# A nanobody against an Intrasporangiaceae S24 family peptidase

The target, an S24 family peptidase or possibly one domain of it: MIVPALVRVRGRSMLPTYREGDVLLVLRGLAPRPGRAHVVDLPPDAHGRPRPLAVKRVTGPDPDDPTRWWLDTDNPGEGVTSFDVGSVPRSAVRAVVLGLVRRPLG

The starting nanobody: QVQLVESGGGLVQPGRSLRLSCAASGYDISFASLAWYRQAPGKQRELVASITSVGSTAYADSVKGRFTISRDNGKNTVYLQMNSLKPEDTAVYYCNVGPPNYWGQGTQVTVSS

Computed backbone of the complex, before any changes:
């Protein structure tokens, strides 16, 4: 079942594509789409604390385990990528981003 | 399975230019971040330049304005144009696809008069 939703961007990891406070239209229930941004559920941090849902770019399946997916950011050096946490299971890839709905003025 | 092959290194005089290439096979780089690193003898490997899948770039301060990273997704290749080379740029240069953090074998660049 494909379900549309709105999400708000937090942080700077997707600059310049998406800014803090941007509202995005997303679709739940689709398979991961390499090259697109997605809403993802990240593994806990190094202290075992849960991380909030994040917007990341899916680069493709893990070459060593094609049931898992690689994550990247658009802003070099910002945010958590699969360099930090490895690939994630498909269940962690919650929604595909279709695009920007609203951008706050300031 | 995944291979990254660097080429274009060599011995050049100061002030000259080189263009490094890194051809990837077994992995489509179109949606990945790409980078060049270098390591001089006795030194730690350092980031030289990076480029994300949307084209955002970052450079080490020591190479800004002289080096340019670029990508040709159709050829599955990343480049490093190195202008105004200095002896301090002498190093082995490695390409990187990250994530998922694949490395090439390196190509030697030597800048010497």

The site ran from the target's Pro63 across Trp70 and Asp72 to the Asp74–Pro76 loop. The binder's CDR3 lay against Trp70, CDR2 met the loop, and CDR1 covered Pro34, Gly35 and Thr59. Numbering is sequential along each chain, not by an antibody scheme.

All structures and binding outcomes here were computed, not measured. Each round modified the best design so far, the template.

## CDR3 and the Trp70 patch

Round 1 put glycine in place of Ala58 and isoleucine in place of Tyr102, which had touched the target's Pro76 and Pro63, respectively. Predicted affinity fell far below the template's. No reliable pose emerged, so neither swap could be singled out.

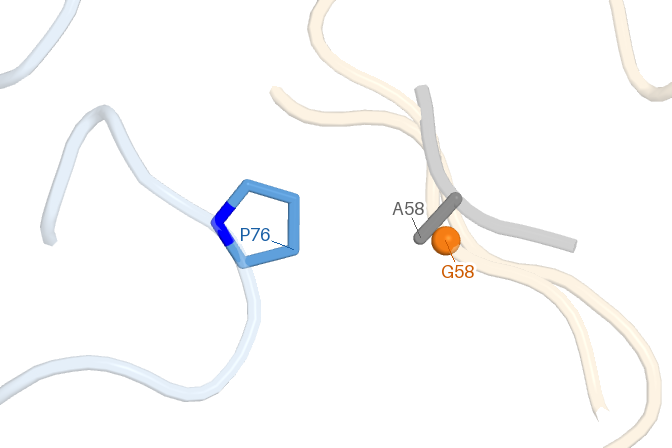
Glycine in place of Ala58 by the target's Pro76, with old side chains gray, new ones orange and target residues blue. Each close-up shows one of several predicted models, with close polar atoms joined by dashes; the text counts only contacts that most of the models share.

Round 2 tried lysine in place of Pro99, which had rested on the target's Trp70, Asp72, Thr81 and Ser82. This binder outperformed the template in the prediction and replaced it. Lys99 kept Trp70 and formed a salt bridge with Asp62, while the binder's Tyr102 gained a hydrogen bond to Asp64. Reaching toward that acidic loop probably helped.

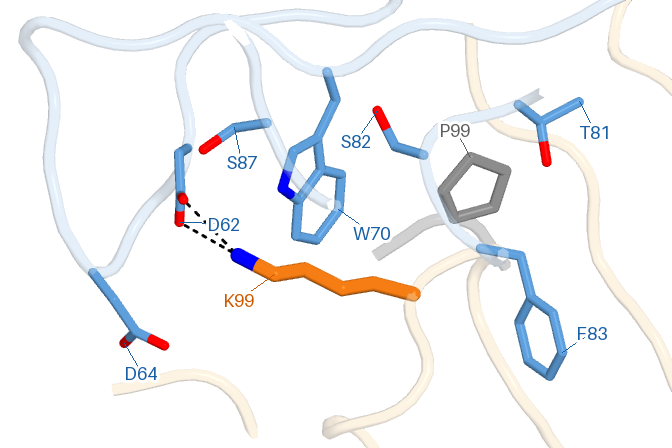
Lysine in place of Pro99, with the target's Asp62, Asp64 and Trp70.

Round 3 used glycine in place of Asn96, which in the new template lay against the target's Phe83. Modelled binding worsened. Glycine made no lasting contact, and may also have loosened the base of CDR3.

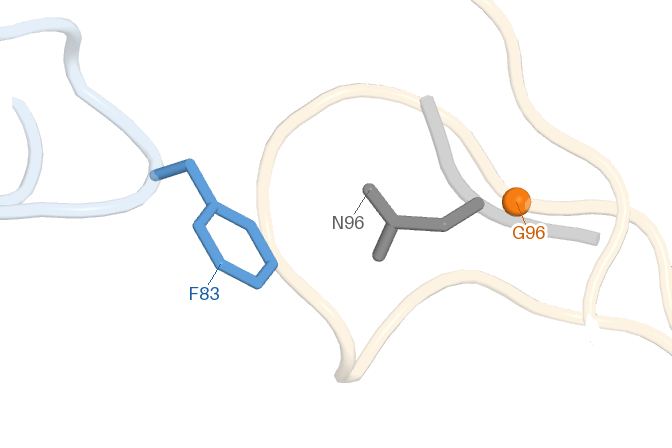
Glycine in place of Asn96, beside the target's Phe83.

Round 4 put isoleucine in place of Lys99, the partner of the target's Asp62 and Trp70. Predicted affinity declined. Ile99 settled against Trp70, Leu71, Asp72 and Thr81, much as proline had, and both the salt bridge and Tyr102's hydrogen bond disappeared. A side chain branching so near the backbone seemed to sit less favorably.

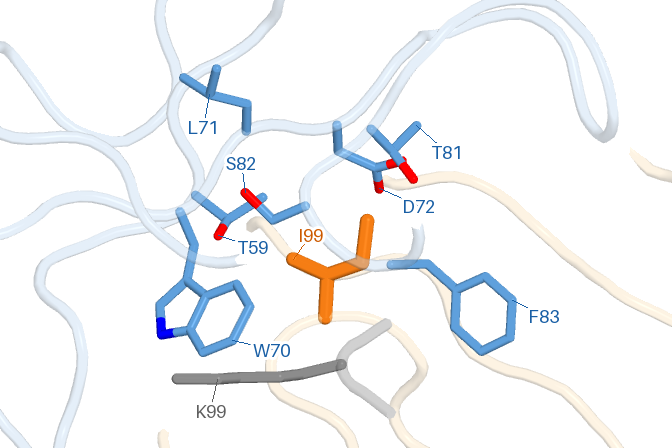
Isoleucine in place of Lys99, with the target's Trp70, Leu71, Asp72 and Thr81.

Round 5 combined isoleucine in place of Val54, which had touched the target's Asp74, with leucine in place of Lys99, still paired with Asp62 and Trp70. The variant was predicted to outperform the template, and both swaps were kept. Ile54 added Pro16, Leu99 lay against Pro63 and Trp70, and the binder's Gly98 gained a backbone hydrogen bond to Trp70. Better nonpolar packing plausibly outweighed the lost salt bridge, though the swaps' shares were unknown.

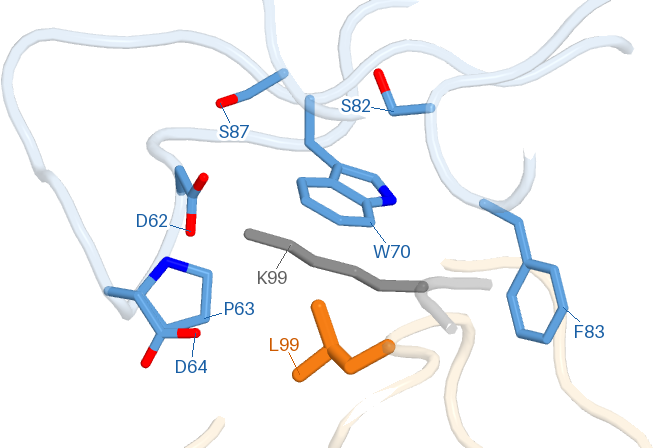
Leucine in place of Lys99, with the target's Asp62, Pro63 and Trp70.

## CDR2, the Asp74–Pro76 loop and neighboring positions

Round 6 tried tyrosine in place of Thr57, which only grazed the target's Pro76. Computed binding held, and the template stayed. The ring likewise just brushed Pro76, suggesting a peripheral position. The binder's Thr52 lost its hydrogen bond to the Asp74 backbone at no evident cost.

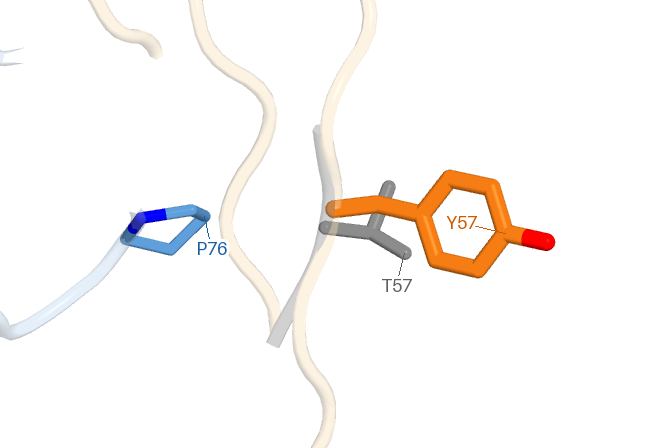
Tyrosine in place of Thr57, near the target's Pro76.

Round 7 put tyrosine in place of Ile54, which had contacted the target's Pro16 and Asp74, and valine in place of Ser56, which had met Pro76. Predicted affinity dropped sharply, and the complex could not be modelled with confidence. Crowding against the loop was possible, but either swap could have been responsible.

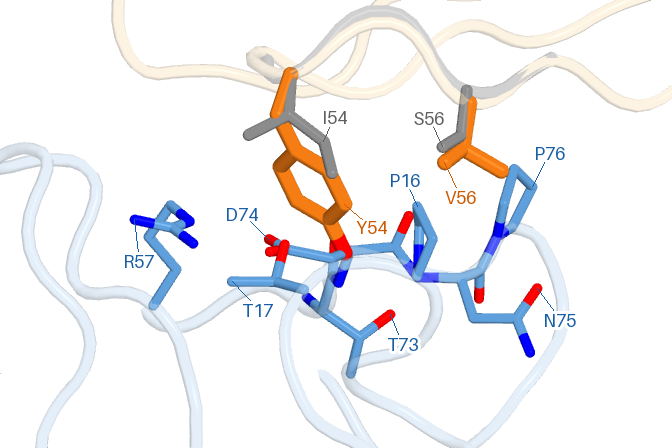
Tyrosine in place of Ile54 and valine in place of Ser56, overlaid on the earlier pose near the target's Pro16, Asp74 and Pro76.

Round 8, in CDR3, used tyrosine in place of Gly98, whose backbone was hydrogen-bonded to the target's Trp70. This binder badly underperformed the template in the prediction and had no dependable pose. The position probably lacked room for a ring, or needed a backbone shape that glycine adopts easily.

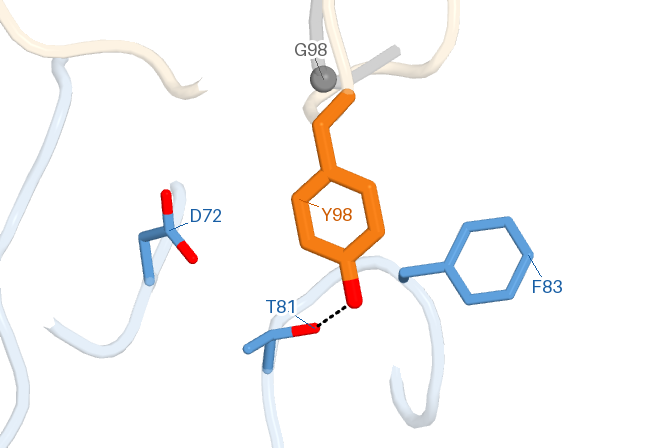
Tyrosine in place of Gly98, with the target's Asp72, Thr81 and Phe83.

Round 9 tested histidine in place of Ser56, the neighbor of the target's Pro76. Modelled binding worsened greatly. Yet His56 touched Pro16, Asn75 and Pro76 and hydrogen-bonded to the Asp74 backbone, as Thr52 ceased to. The contacts did not explain the drop, though the larger polar group may have been awkward to bury.

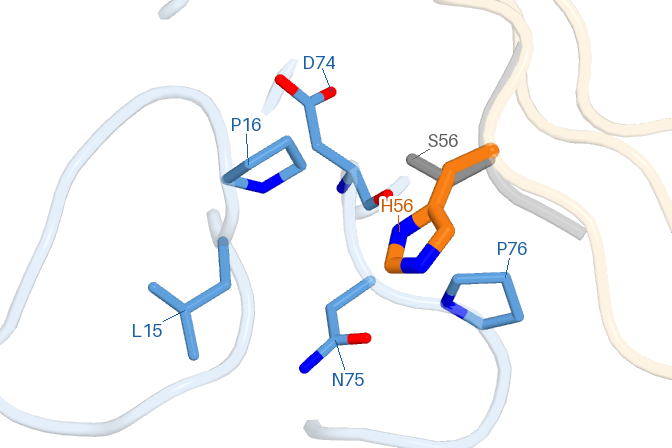
Histidine in place of Ser56, with the target's Pro16, Asp74, Asn75 and Pro76.

Round 10 paired serine in place of Ala32, which skimmed the target's Thr59 and Asp72, with phenylalanine in place of Thr52, which touched Pro76 and hydrogen-bonded to Asp74's backbone. Predicted affinity declined steeply. Ser32 remained marginal, while Phe52 spread along Thr73 to Pro76, lacking the hydrogen bond, and the binder's Ser56 left Pro76. The ring may have displaced its neighbor, but neither swap was tested alone.

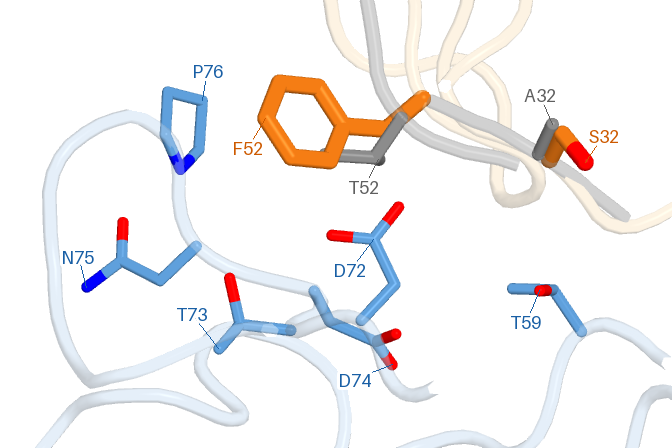
Phenylalanine in place of Thr52 and serine in place of Ala32, with the target's Thr59, Asp72 and Thr73 to Pro76.

## CDR1 and the tip of CDR3

Round 11 put serine in place of Phe31, which had covered the target's Pro34, Gly35 and Thr59. The variant was predicted to underperform the template. Serine reached only Thr59, presumably exposing a surface that had suited a flat, nonpolar ring.

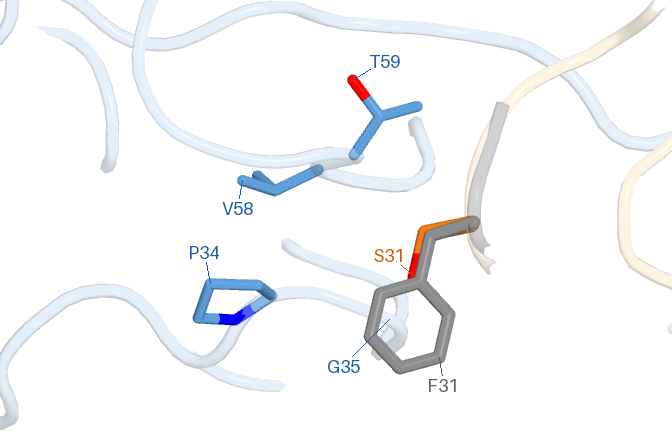
Serine in place of Phe31, with the target's Pro34, Gly35 and Thr59.

Round 12 tried tyrosine in place of Pro100, which sat against the target's Trp70 and Phe83. Computed binding became much worse. Tyr100 lost Trp70 and scarcely reached Phe83, and the binder's Tyr102 no longer packed against Asp64. Proline's compact ring had probably both fitted the aromatic pair and stiffened CDR3.

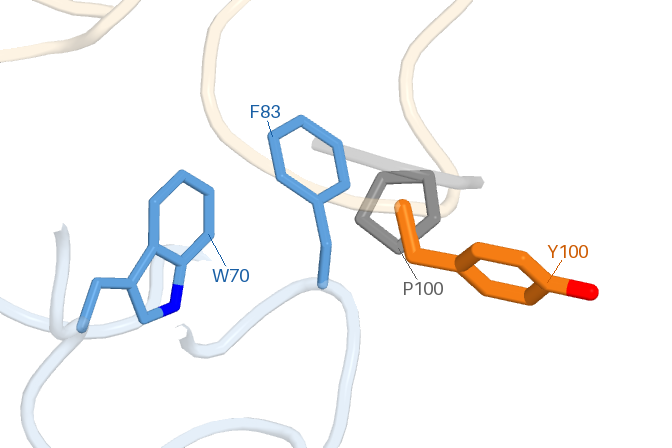
Tyrosine in place of Pro100, with the target's Trp70 and Phe83.

Round 13 combined valine in place of Ala32, at the fringe of the target's Thr59 and Asp72, with isoleucine in place of Pro100, against Trp70 and Phe83. Predicted affinity fell heavily. Val32 pressed on Thr59, Ile100 kept only Trp70, and the binder's Leu99 lost Pro63. This was consistent with a need for proline, although valine could have contributed.

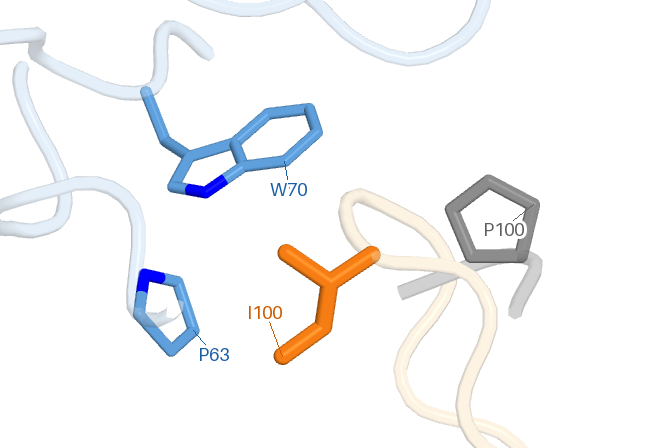
Isoleucine in place of Pro100 by the target's Pro63 and Trp70, with the old binder overlaid on the new pose.

Round 14 used arginine in place of Ser30, which had no persistent target contact, and aspartate in place of Asn101, which brushed the target's Asp64. This binder did worse than the template in the prediction. Neither new residue engaged the target steadily. Repulsion between Asp101 and Asp64 was plausible, but could not be separated from the arginine's effect.

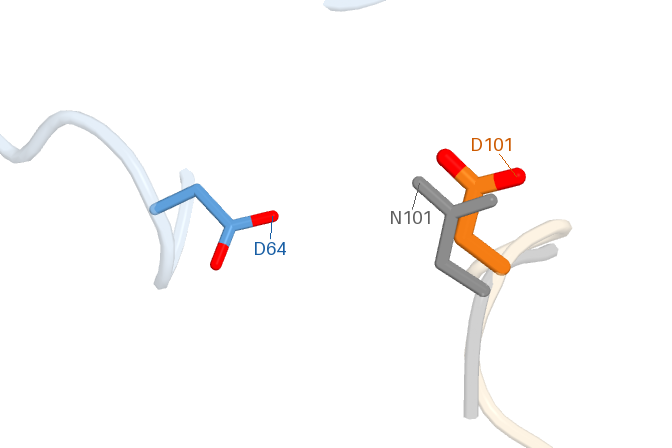
Aspartate in place of Asn101, near the target's Asp64.

Round 15 put serine in place of Asp28, which had made no regular contact with the target. Modelled binding improved, and this became the template. Serine made none either, so contacts offered no explanation. Removing a negative charge near an aspartate-rich site may have helped from a distance.

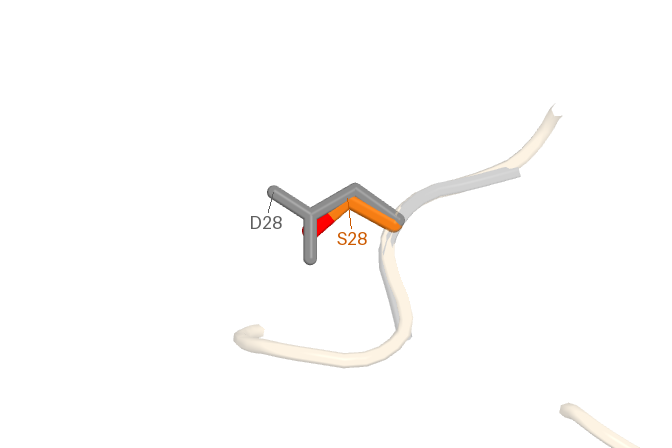
Serine in place of Asp28, with no target residue close enough to draw.

Round 16 tried tyrosine in place of Ala58, which touched the target's Pro76, and asparagine in place of Leu99, which lay on Pro63 and Trp70. Predicted affinity declined sharply. Tyr58 still met Pro76, but Asn99 lost Pro63, and Gly98's hydrogen bond vanished. A short polar side chain perhaps supported CDR3 poorly, though the tyrosine could have shared the blame.

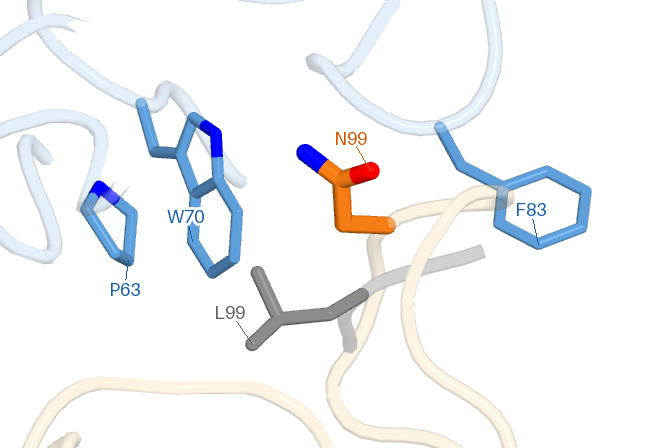
Asparagine in place of Leu99, with the target's Pro63, Trp70 and Phe83.

## The whole interface

The best design came from round 15 and carried serine in place of Asp28, isoleucine in place of Val54 and leucine in place of Pro99. Its interface was confidently modelled, and it was predicted to bind far better than the starting nanobody.

Its sequence: QVQLVESGGGLVQPGRSLRLSCAASGYSISFASLAWYRQAPGKQRELVASITSIGSTAYADSVKGRFTISRDNGKNTVYLQMNSLKPEDTAVYYCNVGLPNYWGQGTQVTVSS

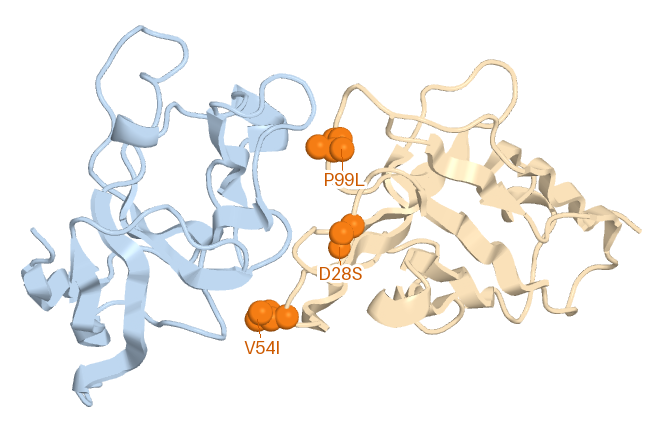
The final complex, with the target pale blue, the binder pale orange and the changed side chains as orange spheres.

The predictions favored a snug CDR3 around the target's Trp70: glycine at 98 for a close backbone approach, a longer side chain at 99 reaching toward Asp62 or Pro63, and proline at 100 against Trp70 and Phe83. Leucine at 99, alongside Ile54 on Pro16 and Asp74, fared best. The binder's Phe31 supplied aromatic cover for Pro34 and Gly35, and neutral serine was preferred to aspartate at 28. Ser33 hydrogen-bonded to the target's Asp72 and Tyr27 met Pro63, though neither was varied; Tyr102 hydrogen-bonded to Asp64.

The predictions disfavored rings at binder positions 56 and 98, replacing Pro100, and trimming Phe31 or Asn96. Paired swaps argued more tentatively for keeping 52 and 58 small, avoiding a ring at 54, and keeping negative charge away from the target's Asp64.